A phenylalanine on a helical, arginine-rich surface marked the binding site on the target, a polymerase nucleotidyl transferase domain-containing protein from Actinomycetes. Every structure and outcome described here was computed, and none was measured in a laboratory.

Target sequence: MTGRRRDLPDGATTAARGIVAQAARSMMRRADDVAGEAAETATTRAARQIPQGFTERQWTRFARGARQTQRQAGLPDGDLVAHGSRVKGTARPDSDIDVALIVDDKTFFDLAERSLARAPDGTRLRKTMLRRINENGQLASFDLGTDFTHLRRELMDTHVPHKVQFSVLRRGGKFDNGPFLPLD

Starting 64-residue minibinder: QEQDEYDDRQLFLSNQDEDEILDLIVKGGITDPYKIIAIMKERGVNMDPEFAAQYINVILAQVQ

Computed backbone of the complex, before any changes:
Amino acid sequence: MTGRRRDLPDGATTAARGIVAQAARSMMRRADDVAGEAAETATTRAARQIPQGFTERQWTRFARGARQTQRQAGLPDGDLVAHGSRVKGTARPDSDIDVALIVDDKTFFDLAERSLARAPDGTRLRKTMLRRINENGQLASFDLGTDFTHLRRELMDTHVPHKVQFSVLRRGGKFDNGPFLPLD
Amino acid sequence: QEQDEYDDRQLFLSNQDEDEILDLIVKGGITDPYKIIAIMKERGVNMDPEFAAQYINVILAQVQ
């Protein structure tokens, strides 16, 4: 039982092999006895990929900028990930880049209560927010306040060719279902 | 899916829609939520008026 593997990230099939295309043999091995189509094979490999519509340099800068935005906004620790059509491979040229911070229950509901405090009792807004919080486990940029919105917009203006959607997701909630690509 | 996200907009505004609303308030100086709603509708963003007005009032209270 080896919870971790040597999921070997692999630039290592270095051309050292100068071999023509050692592709031949490596493929067989990769085809995998690792049985890897289940949860972690394709999805884990997709996690190393770059979302559609980014170069590697753009993605590296964006991911760093997004983590900086998280810190500057005072957002709690969590799993910062990309998702949505650009990660699924179904994006259109004008699709957003979807970013989410996935957090535990306590963190999620602490943020949610801060947002709900801005919405008056009895309003349709508050009822809609409660439904989304409780049923979907989701908070939007709106819920994080206008100070966060300004910081998120600075990220868009300086680092990406695409518009940025940002949300907070409750771990285990309805939208914590991937596929996700870590911003690390 | 690509053209009919109407239901999602009634329940959850995109960050771009939020950004445009914020610009109308801050850069445009517009403080009437219903005027903002009408402008957003002209831009192709349909919002439930009661929800949208309450939403915009929360933003207005923060940017005072």

That phenylalanine, target F142, initially met E18 from the binder's first helix and Y55, V58 and I59 from its third. Each variant was made from, and compared with, the best design so far, called the parent sequence.

In simulations of the complex, the Q16Y variant was predicted to bind far less favorably than the parent sequence. Binder Q16, on the first helix, had rested against target K163, whereas the tyrosine found no steady partner. The binder shifted and its Q54 lost a hydrogen bond to the target's R124 backbone, so the damage may have extended beyond the swap.

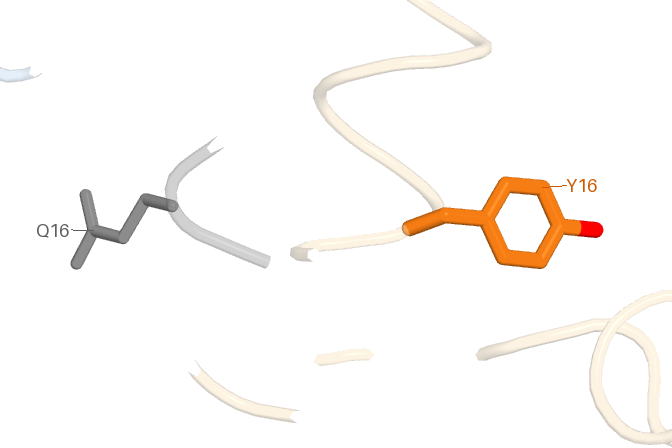
Q16Y, with the old side chain gray and the new one orange; target residues, blue in other close-ups, were too distant to draw. These views use one predicted model apiece and draw its polar contacts as dashes; the discussion ignores those that don't recur across predictions.

With E2Q in place, predicted binding was about the same as for the parent sequence, and the swap was not kept. Neither side chain at this end of the first helix steadily touched the target, although binder D7 gained a salt bridge to target R124.

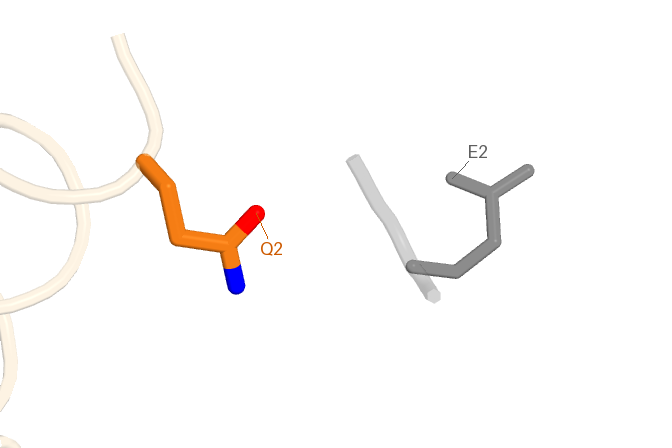
E2Q, with no target residue near enough to draw.

Y55N probably lowered predicted affinity sharply. The binder's asparagine still reached target F142, but the pose moved. A small polar amide presumably covered that phenyl ring less well than tyrosine had.

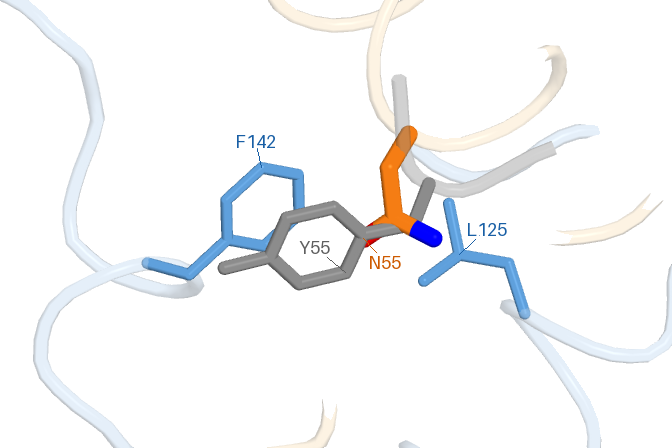
Y55N beside target L125 and F142.

The variant combining F12D and Q16Y was predicted to bind about as favorably as the parent sequence, and was set aside. Binder F12 had lain against target R132 and A140; aspartate only grazed R132, and binder Y16 again lacked a partner. Since Q16Y alone had been costly, F12D appeared to compensate, perhaps because an acid suited the basic surroundings.

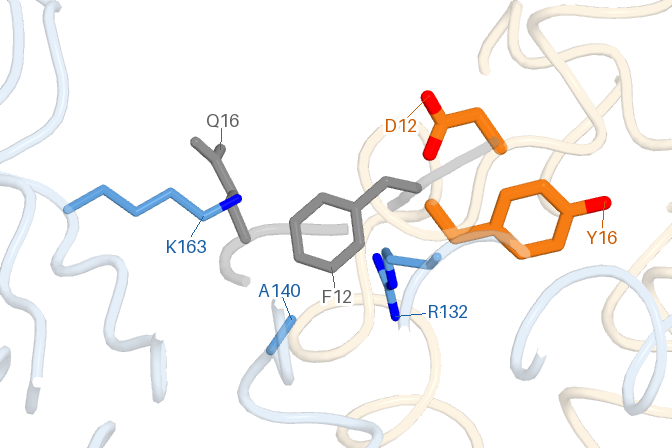
F12D and Q16Y with target R132, A140 and K163.

With S14T and Q62G, computed binding was little changed, and the parent sequence stood. Binder position 14 brushed target Q165 either way. Glycine gave up the glutamine's packing against target R118 and T146 and its hydrogen bond to the T146 backbone. New contacts between binder L11 and target R131 and R132 may have offset the loss.

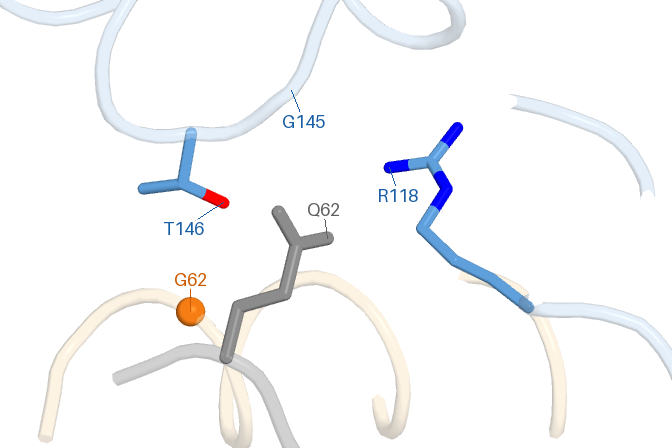
Q62G with target R118, G145 and T146.

E50T with V63N probably reduced modelled affinity greatly. On the binder's third helix, T50 still touched target R124 but could not preserve the salt bridge, while N63 made only glancing contact where valine had packed against target T146. Either loss could have mattered.

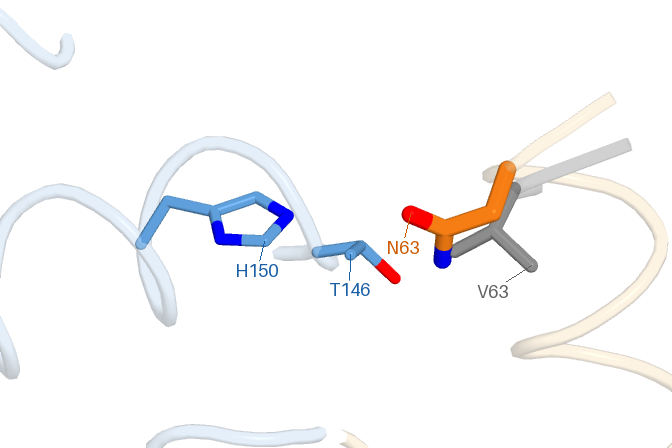
V63N near target T146 and H150.

The F12I and D19E variant was predicted to bind far less favorably than the parent sequence. Binder F12 had contacted target R132 and A140, and binder D19 had formed a salt bridge with target R152. Although the swaps preserved hydrophobicity and charge, respectively, the binder could not be placed reliably, leaving the cause unresolved.

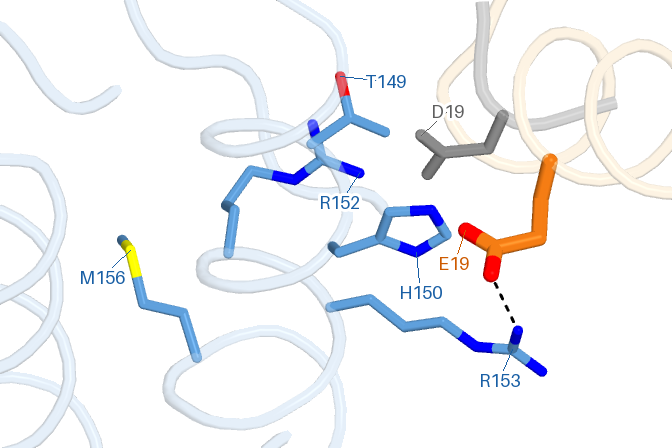
D19E among target T149, H150, R152, R153 and M156.

With Q16E and F51P in place, predicted binding was much weaker. Binder Q16 had touched target K163, and binder F51 had nestled against target R124, L125 and T128. No dependable pose emerged. Proline may have distorted the third helix, but its effect was not isolated.

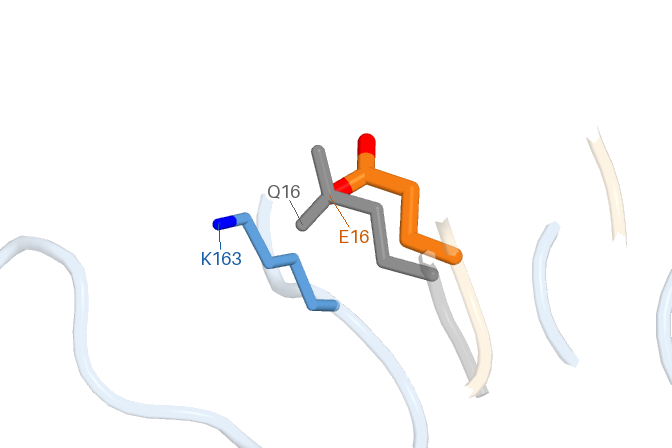
Q16E near target K163.

F12Y with Q62T probably cut computed affinity steeply. The swaps altered the binder's ring beside target R132 and A140 and shortened the side chain that had reached target R118 and T146. The resulting geometry was too uncertain to explain the decline.

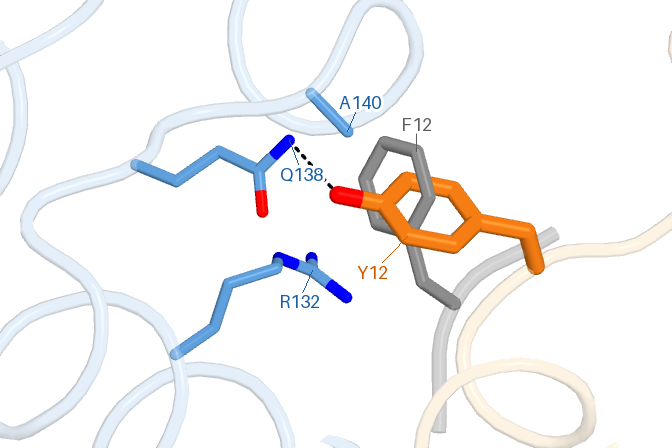
F12Y with target R132, Q138 and A140.

The L11E and V58D variant was expected to bind far less favorably than the parent sequence. Binder D58 formed a salt bridge with target R118 but gave up valine's packing against target F142. That ring now met binder E11, where leucine had only skimmed target T128, and binder D19 lost its bridge to target R152. Replacing a nonpolar neighbor of the ring with a charged one plausibly outweighed the new ion pair.

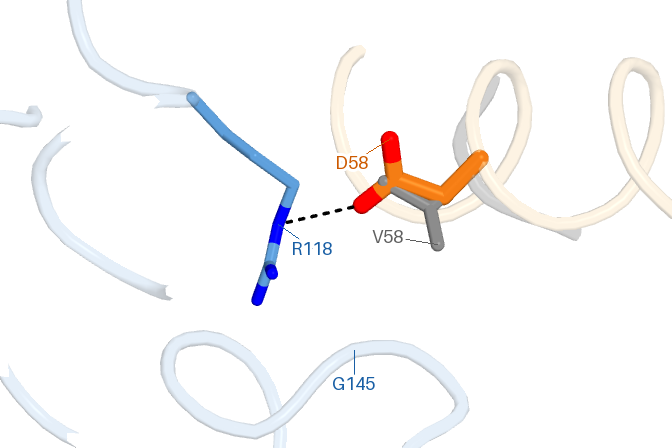
V58D with target R118 and G145.

With N15H and E18S, modelled binding was weaker than for the parent sequence. Binder N15 had hydrogen-bonded to target R152, Q165 and the F166 backbone; histidine instead settled against a patch including target L155, M156 and V164. Serine gave up the glutamate's packing and hydrogen bond with target F142, a loss that histidine's new contacts may not have repaid.

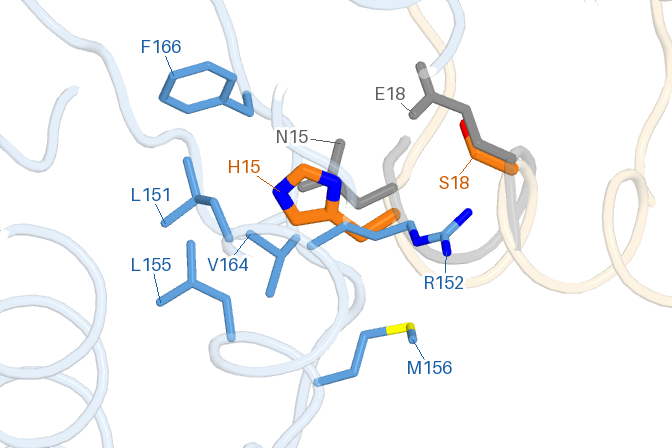
N15H and E18S with target R152, L155, M156, V164 and F166.

F51Q with Q62E probably lowered predicted affinity. Binder Q51 retained contact with target R124 but no longer covered L125 and T128. Binder E62 added a salt bridge to target R118 and another hydrogen bond to T146, apparently too little to make up for the missing aromatic packing.

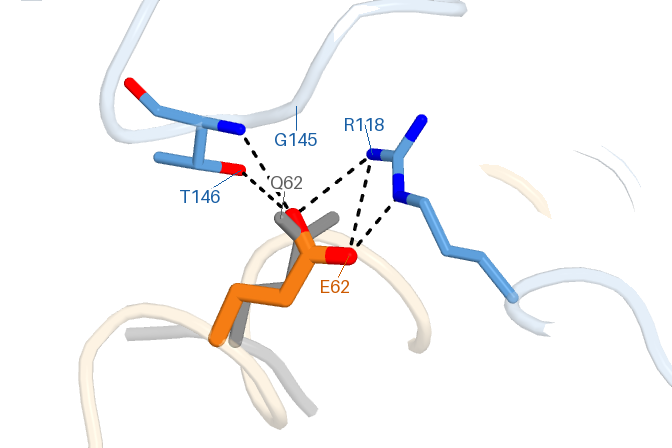
Q62E with target R118, G145 and T146.

The Y6H and E18Y variant was predicted to bind more favorably, and both swaps entered the parent sequence. Binder Y18 traded glutamate's hydrogen bond to the target's F142 backbone for packing across S141, F142 and T149. Binder H6 lightly touched target D98 and Q165, where tyrosine had made no steady contact. Broader packing at position 18 seemed the likelier cause, though neither swap was tested alone.

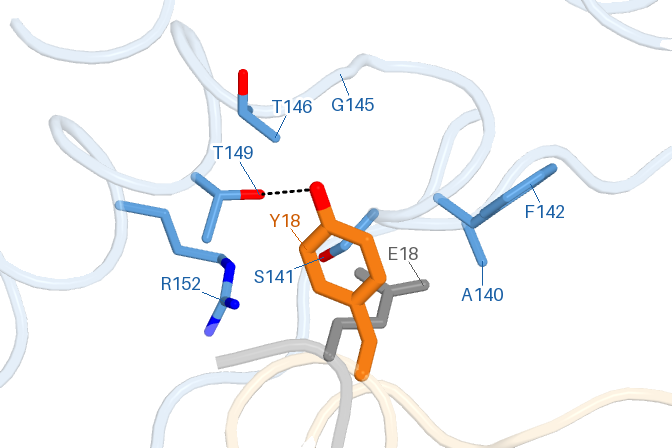
E18Y amid target residues including S141, F142 and T149.

With F12E in place, predicted binding was stronger, and the variant became the parent sequence. Binder F12 had by then lain against target T128, M129, R132 and F142. Glutamate exchanged that packing for a salt bridge to target R131, and binder D19 gained one to target R153 as the pose adjusted. As with F12D, charge complementarity offered a reasonable explanation.

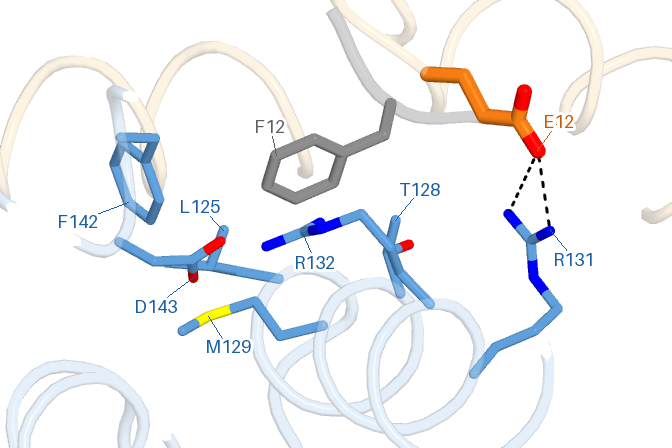
F12E with target T128, M129, R131, R132 and F142.

Q16Y with K35E probably reduced modelled affinity. Binder Y16 kept touching target K163 but hydrogen-bonded to target D96 instead of that lysine. Position 35, on the binder's second helix, had no steady target contact either way. The shifted pose broke the bridge between binder D19 and target R153, a possible source of the decline.

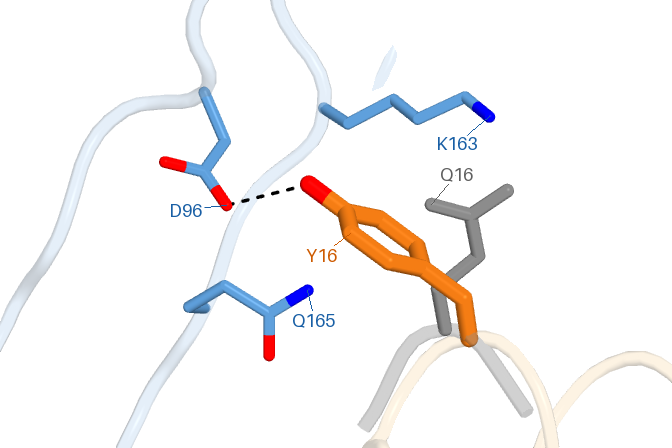
Q16Y with target D96, K163 and Q165.

The Q16Y and A38R variant was predicted to bind less favorably than the parent sequence. Binder Y16 lay against target D96 and K163 without glutamine's hydrogen bond, and neither residue at position 38, on the second helix, engaged the target. Binder D19 again lost its bridge to target R153, suggesting a shared cause.

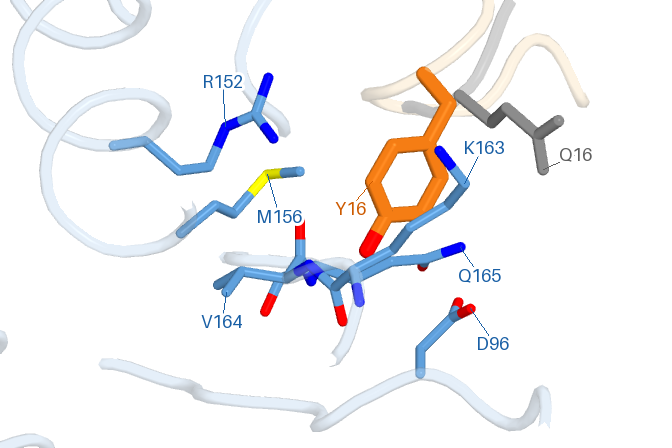
Q16Y among target D96, K163, V164 and Q165.

With Q16Y and Y18M, computed binding was much weaker. Binder Y16 made hydrogen bonds to target D96, Q165 and the V164 backbone. Binder M18, however, reached only target F142, losing tyrosine's contact with S141 and its packing and hydrogen bond with T149. The steeper drop than in the preceding Q16Y variants pointed to the value of the ring at position 18.

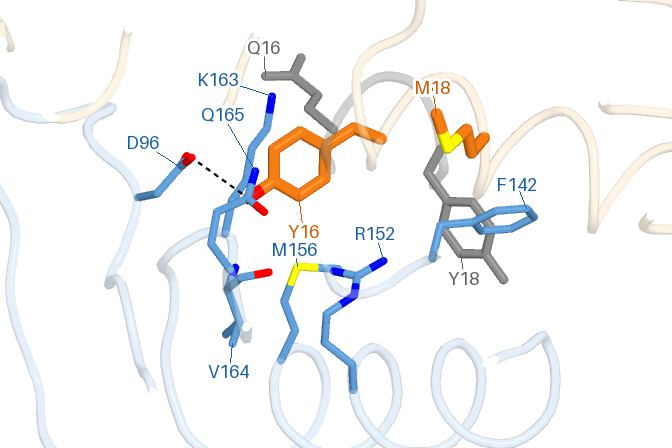
Q16Y and Y18M with target D96, F142, K163, V164 and Q165.

Q16Y with D17N probably boosted predicted affinity, and both swaps were kept. Binder Y16 hydrogen-bonded to target K163 through its backbone, and binder N17 grazed that lysine, where aspartate had lacked a partner. As the pose moved, binder D4 gained a salt bridge to target R131, while binder N15 lost its hydrogen bonds to target S141. D17N may have helped accommodate the tyrosine, but it was not tested alone and the local contacts did not explain the gain.

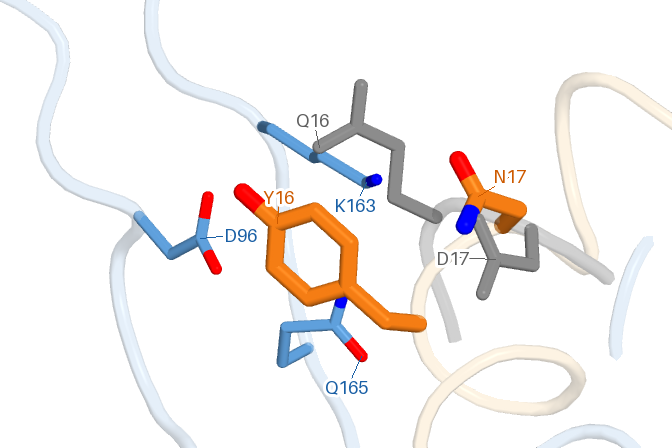
Q16Y and D17N with target D96, K163 and Q165.

This variant was the best overall. It carried Y6H, F12E, Q16Y, D17N and E18Y, had a confidently modelled interface, and was predicted to bind far more favorably than the starting design.

Final sequence: QEQDEHDDRQLELSNYNYDEILDLIVKGGITDPYKIIAIMKERGVNMDPEFAAQYINVILAQVQ

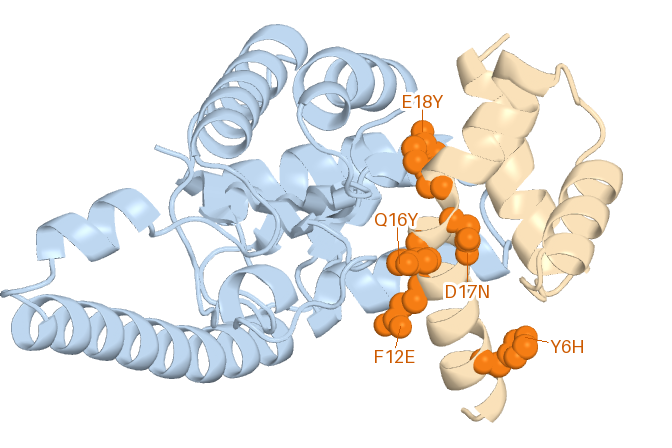
The final complex, with the target pale blue, the binder pale orange and the side chains that differ from the start as orange spheres.

The predictions favored an aromatic and nonpolar center surrounded by acids. Binder Y18, Y55, V58 and I59 covered target F142, binder F51 lay across target R124, L125 and T128, and binder L11 and L22 extended the packing. Around them, binder D4 and D8 paired with target R131, binder D7, D48 and E50 with target R124, binder D19 with target R152, and binder D23 with target R153. The amides of binder Q54 and Q62 supplied hydrogen bonds. An acid was also favored at binder position 12, although its salt bridge did not persist in the final pose.

The predictions disfavored a small polar residue at binder position 55 and, on the less direct evidence of paired swaps, removal of the rings at 18 or 51, a charge at 58, or loss of the acid at 50. Tyrosine at binder position 16 depended on its context and was unfavorable when introduced alone.